Biochemist: The target is a Xanthomonadales methyltransferase type 11 domain-containing protein: MHAPIGDVFNLAEIENLLALEWSWVSNAPLTVPAGPAISLAPARWPAMPMHSSHQSVIRLHLAGDGLGGDLNCSMSALPLETDGVQLIVVRHLFDVLGPHEELESELMRVLAPGGVLCLFGFNPASTWRLWWLQHALHGMPMPRWNSPAQTRRRLAALDAVQSQHGYLGGSWPSSSAMDARGNGQRWHGAWSLVARKQRIAARAVDSHLRRKRVELAPGLARLSSRRAGM

The starting nanobody, numbered sequentially rather than by an antibody scheme, is: EVQLVESGGGLVQPGGSLRLSCAASGRTSSTDFMGWFRQAPGQEREFVALIEWSGGGTDYSDSAKGRFTISRDNAKNTVYLQMNSLKPEDTGVYFCAAITDGAGLELYWGQGTQVTVSS

This is the structural model for those sequences.
């Protein structure tokens, strides 16, 4: 019988990786407009730091066949308005679910034009696969491997643009503190992917109407579309 | 299928240097990476350095960066670890590792060579 995948995230080596990701996001040169954010994780985790000092964060995690946390909802129908959030951070959720077209479509629907999507996943091309295999022989579940290239392609079909990916975590899991500076090697243990939802400046009438919509989500600020710098 | 033989360990004073060698033999044609791990008594084996065999890309643990240099000699199927500015914390058994991509990723270990840093 396999341990739940959530238990793998309590291992010291994986906690160190999660801390590197926290540090990476804190230091990344991301320009994110002020406004609501979503944080998705496999389990109930502390919210990641965000670049915007005034982000209102909706925290979601896996719960049965859907999502729980600050909201309880289906993965195919988030109770959030189209273009209603400025930032979405997904931490290793797809390593548990595998690729999930309906959730990805909903995340891109609720992300505002020019808004930022940031994802983290375990790297299927990494030397960490040997570490995972060793632990799988002792009952630990394997991640549902997703490459950053495959993820980029799926998101591009959903109007993600300007995507860039990098690597972090080093060549082998470590319980020692790690430096989050610079981009890692393609065989390092985790990847990050940052993308933006395509801006719709050429549809100025449509953008104007969105800014006038009545806010329907409790506790979330409704913002007009704002351009994020590159 | 890959055999690894380490050498070059020994006793050295703090601040000193050692050069470890690892000769690979057997079915080495599918090797993607070679590297070094170490294990202190009562501790888990920890990563030290890795080199991509064909491309020459390297990676180091934070404790090794700036002090250790991994290199290779493809003609001799040998990887080296030059260890400078050694500290007592570097004491342990150093294992060579080879990662191959034959019928899937496989990891091979050498027998280890002892490194002791003390006055």
């Amino acid at each position: 019988m396999h341990a739940p995948i959530g238990d793998v995230f309590n291992l010291a080596e994986i906690e160190n990786l999660l801390a590197l990701e926290w540090s990476w996001v804190s230091n990344a040169p991301l320009t994110v407009p002020a406004g609501p954010a979503i944080s998705l994780a496999p389990a109930r985790w502390p919210a990641m730091p965000m670049h915007s000092s005034h982000q209102s964060v909706i925290r979601l995690h896996l719960a049965g066949d859907g999502l729980g946390g600050d909201l309880n909802c289906s993965m195919s129908a988030l109770p959030l308005e189209t273009d209603g959030v400025q930032l979405i951070v997904v931490r290793h959720l797809f390593d548990v679910l595998g690729p999930h077209e309906e959730l990805e479509s909903e995340l891109m629907r609720v992300l505002a034009p020019g808004g930022v999507l940031c994802l983290f996943g375990f790297n299927p091309a990494s030397t960490w696969r040997l570490w995972w295999l060793q632990h799988a022989l002792h009952g630990m579940p394997m991640p549902r491997w997703n490459s950053p290239a495959q993820t980029r392609r799926r998101l591009a079909a959903l109007d993600a643009v300007q995507s860039q990916h990098g690597y972090l975590g080093g060549s082998w899991p470590s319980s020692s503190a790690m430096d989050a500076r610079g981009n890692g090697q393609r065989w390092h243990g985790a990847w990050s992917l940052v993308a933006r939802k395509q801006r719709i400046a050429a549809r100025a009438v449509d953008s104007h109407l969105r800014r006038k919509r009545v806010e329907l989500a409790p506790g979330l600020a409704r913002l007009s579309s704002r351009r994020a710098g590159m | 299928e890959v055999q690894l033989v380490e050498s070059g360990g020994g006793l050295v004073q703090p601040g000193g240097s050692l050069r470890l060698s690892c000769a690979a033999s057997g079915r080495t044609s599918s090797t993607d990476f070679m590297g070094w791990f170490r294990q202190a008594p009562g501790q888990e084996r920890e990563f030290v350095a890795l080199i991509e065999w064909s491309g020459g890309g390297t990676d180091y643990s934070d404790s090794a960066k700036g002090r250790f240099t991994i290199s290779r000699d493809n003609a001799k199927n040998t990887v080296y670890l030059q260890m400078n500015s050694l500290k007592p914390e570097d004491t342990g058994v150093y294992f060579c590792a080879a990662i191959t991509d034959g019928a899937g990723l496989e990891l091979y270990w050498g027998q280890g060579t002892q490194v002791t840093v003390s006055s």

Where do they meet?

Structural biologist: The structures and binding outcomes are all predictions, with no measurements behind them. Binder F33 and E52 lie against target W187, and E52 forms a salt bridge with target R186. Binder D59 hydrogen-bonds to target S171 and H188. Framework F37 and F47 cover target W172, while CDR3 meets the target helix carrying T127, R129 and L130.

Biochemist: What do the binder substitutions F33I and E52Y do?

Structural biologist: Predicted affinity is far lower. The mutant gives up both a CDR1 ring against target T127 and W187 and the CDR2 salt bridge. Either loss could be responsible.

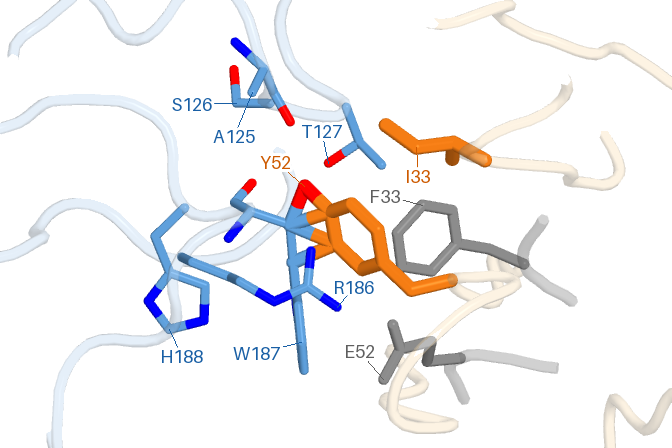
E52Y and F33I near target T127, R186 and W187, with old side chains gray, new ones orange and target residues blue. Here and below, any dashes link polar atoms that lie close in one sampled model; a bond that most other predictions lack is treated as absent in the text.

Biochemist: And F33L with G57W?

Structural biologist: It badly underperforms in silico, with no reliable placement. G57 in CDR2 only grazes target W187, and there may be no room for tryptophan.

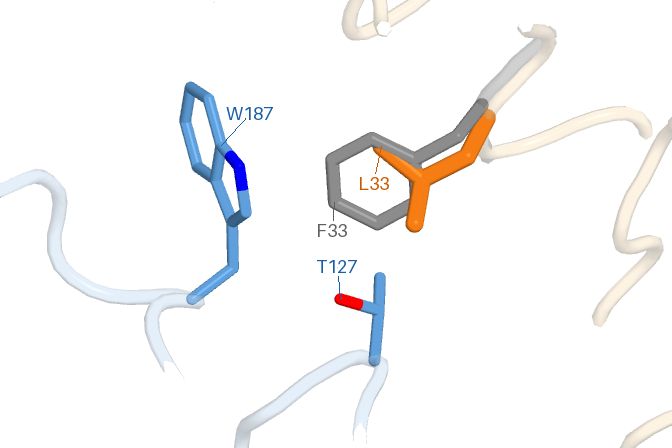
F33L laid onto the parent's pose, beside target T127 and W187.

Biochemist: L50T with I99H?

Structural biologist: The pair is predicted to diminish binding. In the parent, L50 brushes target T127, S171 and W187, while I99 rests on T127 and L130. More polar residues may suit these spots poorly, though their contacts are uncertain.

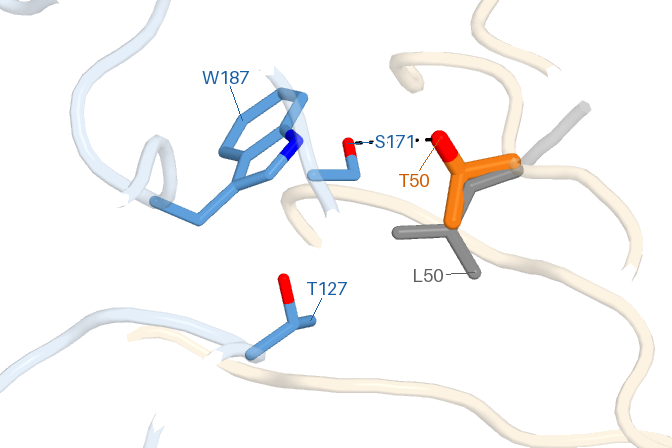
L50T near target T127, S171 and W187.

Biochemist: What about L50F and G57V?

Structural biologist: Predicted affinity is lower. Both add bulk to CDR2 near target W187, so crowding is plausible, but no dependable pose confirms it.

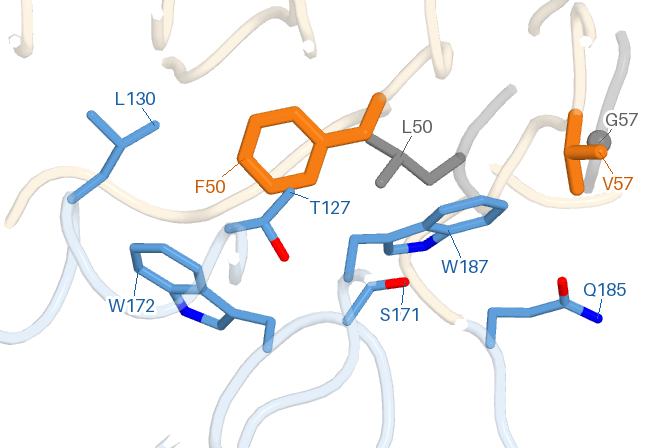
L50F and G57V with target T127, S171, W172 and W187.

Biochemist: E52D with L105P?

Structural biologist: Predicted binding is about unchanged, so the parent stays. The shorter acid still reaches target R186. Proline in CDR3 trades target L130 for P124, and its backbone hydrogen-bonds to R129. As the pose shifts, the framework gains packing on target L130 while binder D59 loses some contacts, perhaps an even exchange.

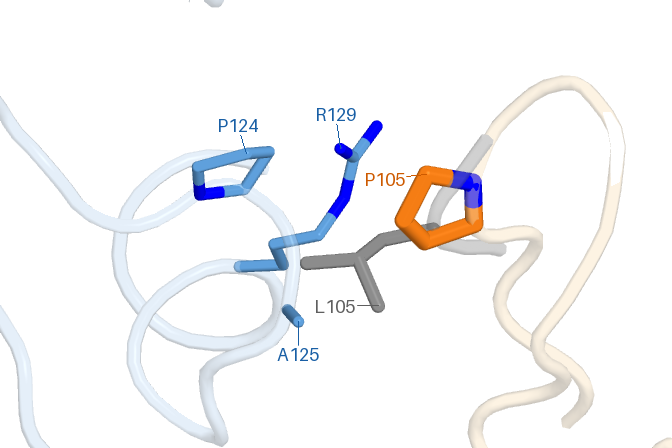
L105P near target P124, A125 and R129, with the parent laid onto the new pose.

Biochemist: D59N and L107K?

Structural biologist: They are predicted to diminish binding sharply. Asparagine neutralizes the acid bonded to target S171 and H188, and lysine puts a charge where leucine meets target L130. Either could explain why the model cannot place this mutant.

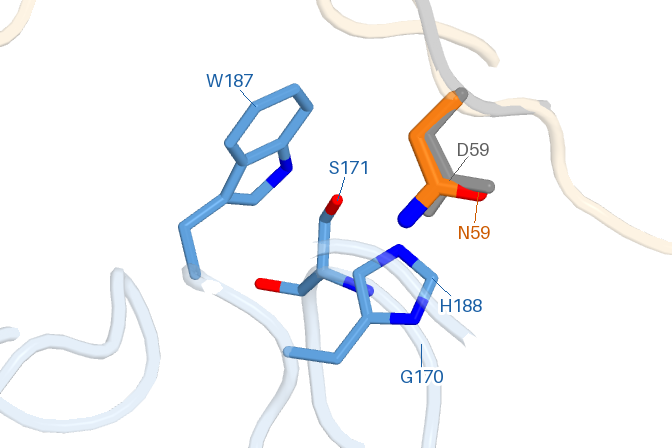
D59N laid onto the parent's pose, near target S171, W187 and H188.

Biochemist: F33Y with G57W?

Structural biologist: Predicted affinity is much lower, and the pose is unresolved. Tyrosine adds a hydroxyl near target T127 and W187. Both G57W mutants fare badly, which casts suspicion on tryptophan without isolating it.

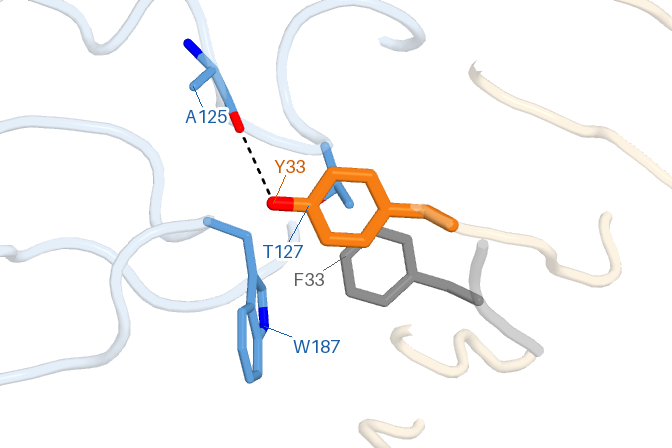
F33Y beside target A125, T127 and W187.

Biochemist: How about E52R and G55D?

Structural biologist: The mutant roughly ties in silico and is not kept. In a shifted pose, R52 still lies against target W187 but faces the like charge of R186, while binder D55 skims W187. The contacts don't explain why losing the salt bridge costs so little.

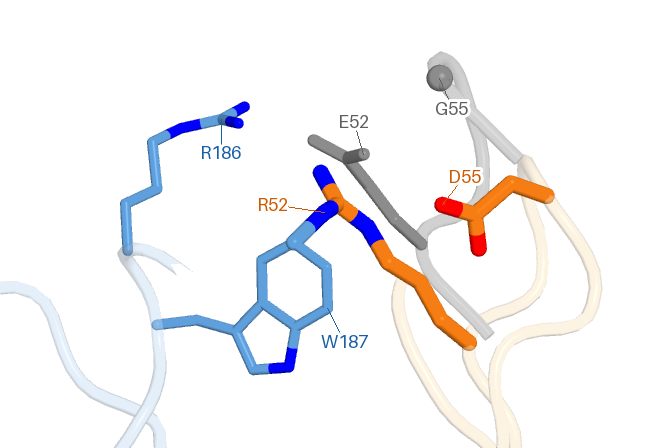
E52R and G55D near target R186 and W187.

Biochemist: F33L with L105D?

Structural biologist: This outperforms the parent in silico and replaces it. L33 keeps target W187 but releases T127, and D105 swaps nonpolar packing for a salt bridge with target R129. The pose shifts, pairing binder D32 with target R186 and the backbone of binder R45 with target Q134. Better charge matching may contribute, though neither substitution earns sole credit.

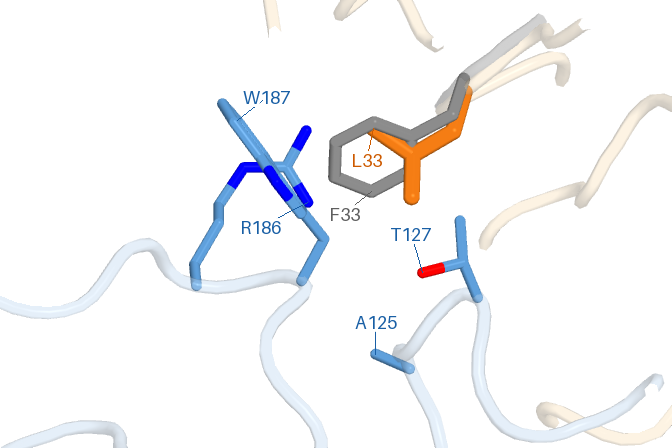
F33L near target T127, R186 and W187, with the earlier binder laid onto the new pose.

Biochemist: From that parent, L33R and D105S?

Structural biologist: Predicted affinity is higher, making this the new parent. R33 lies along target W187 and hydrogen-bonds to the backbone of A125, despite the nearby positive R186. Serine gives up the salt bridge to target R129, but binder E44 and D62 gain contacts with target Q134 and S174, respectively. Together, the gains apparently outweigh the losses.

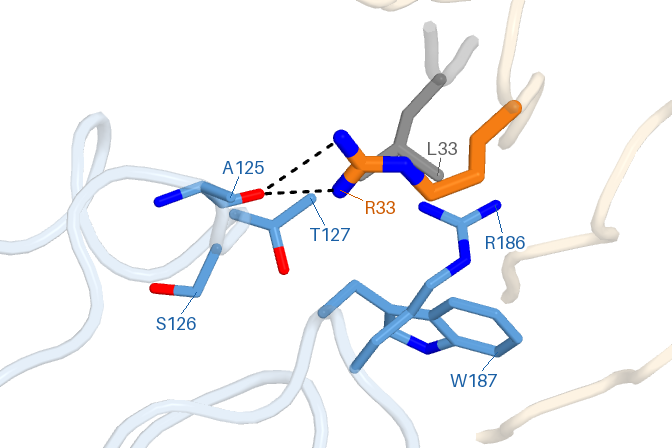
L33R with target A125, R186 and W187.

Biochemist: L50M and S105Y?

Structural biologist: Predicted binding holds level, and the parent stays. Methionine meets target W187 as leucine does. Tyrosine adds packing against target P124 and A125, yet the pair brings no evident net benefit.

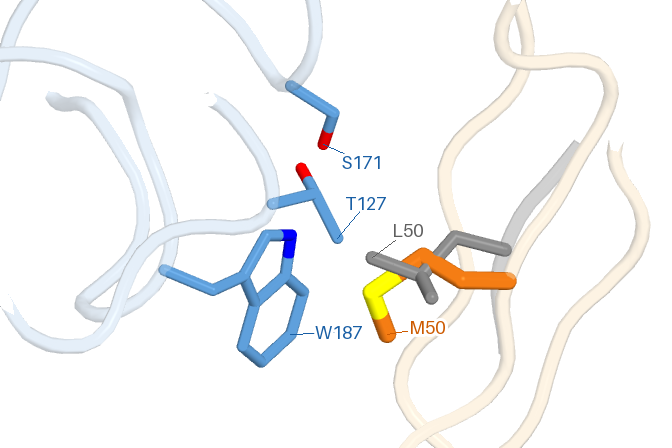
L50M beside target T127, S171 and W187.

Biochemist: D59I with S105D?

Structural biologist: It underperforms heavily in silico, without a trustworthy pose. Isoleucine's side chain cannot make D59's hydrogen bonds to target S171 and H188. Since an earlier parent accommodates D105, D59I is the likelier cause.

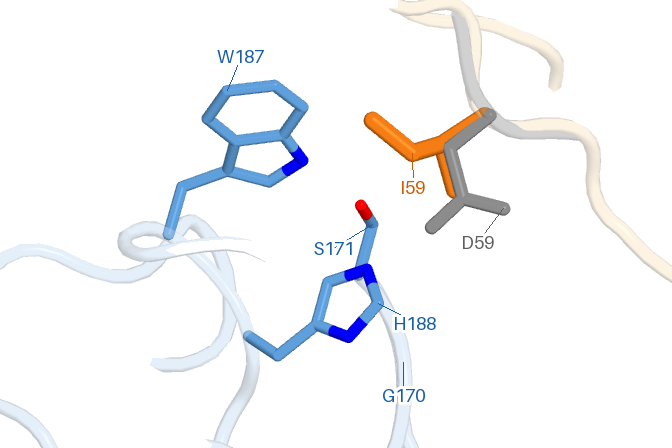
D59I laid onto the parent's pose, near target S171, W187 and H188.

Biochemist: I99L and S105G?

Structural biologist: Predicted affinity barely moves, so neither is kept. Before and after, binder position 99 only grazes target T127, and position 105 only grazes target R129.

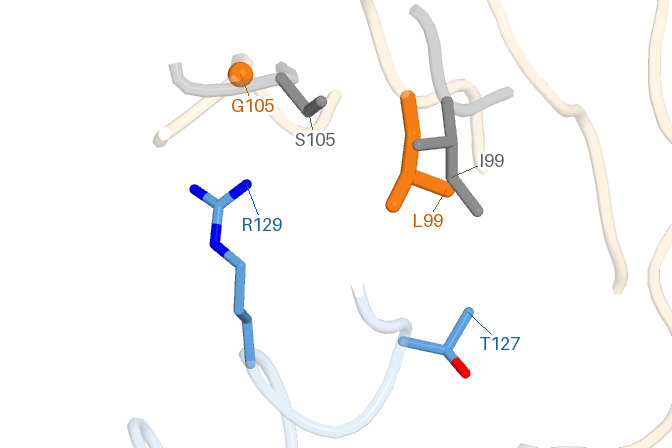
S105G and I99L near target T127 and R129.

Biochemist: And I99G with S105N?

Structural biologist: Predicted affinity is far lower. The parent's faint contacts at these positions don't explain it. Glycine might loosen CDR3, but no reliable pose supports that guess.

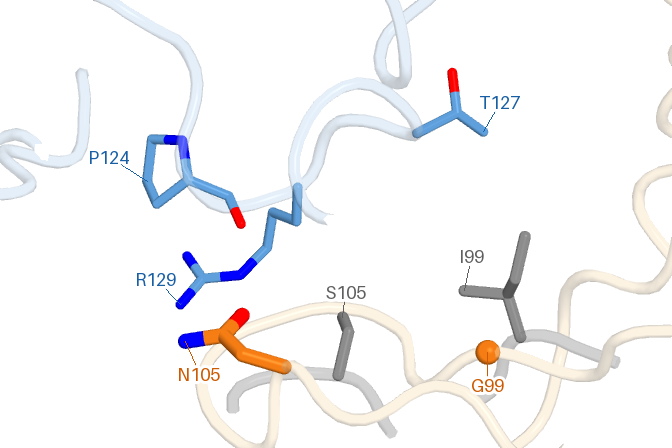
S105N and I99G near target P124, T127 and R129.

Biochemist: S105Y with L107Y?

Structural biologist: The pair is predicted to boost binding and is kept. Y105 spreads over target P124, A125 and R129, where serine hardly reaches. L107 has no consistent contact in the parent, whereas Y107 rests on target L130 and hydrogen-bonds to the backbone of T127. Because S105Y brings no gain alongside L50M, Y107 or the combination probably matters.

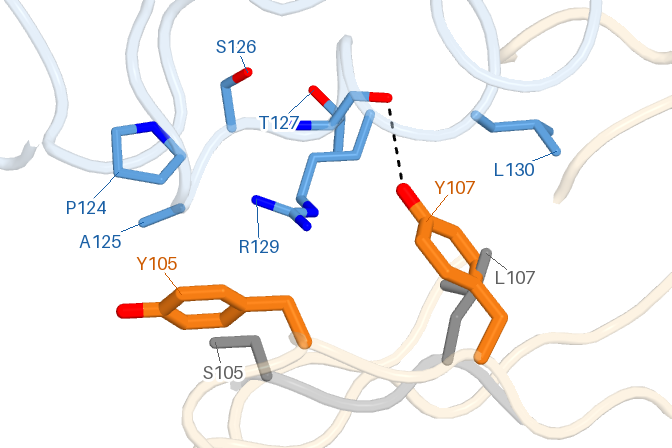
S105Y and L107Y with target P124, A125, T127, R129 and L130.

Biochemist: Which design is best overall?

Structural biologist: The one carrying F33R, L105Y and L107Y, which far outperforms the start in silico and has a confidently modelled interface: EVQLVESGGGLVQPGGSLRLSCAASGRTSSTDRMGWFRQAPGQEREFVALIEWSGGGTDYSDSAKGRFTISRDNAKNTVYLQMNSLKPEDTGVYFCAAITDGAGYEYYWGQGTQVTVSS

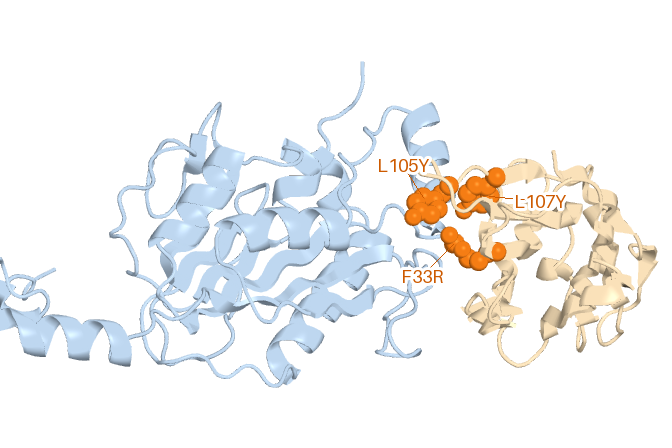
The final complex, target pale blue and binder pale orange, with side chains that differ from the start as orange spheres.

Biochemist: So what does this target want from a binder?

Structural biologist: The predictions favor surrounding target W187 with an arginine at binder position 33, which also reaches the target backbone, and leucine or methionine at 50. Binder D59 supplies hydrogen bonds to target S171, W187 and H188. Acids at 32 and 52 pair with target R186, although 52 appears more forgiving. Framework aromatics F37, F47 and W109 cover target W172 and L130 between them, and CDR3 tyrosines at 105 and 107 add packing and a hydrogen bond along target P124 to L130.

The predictions disfavor replacing D59, enlarging G57, or putting glycine or histidine at 99, though each of those cautions is inferred from paired substitutions.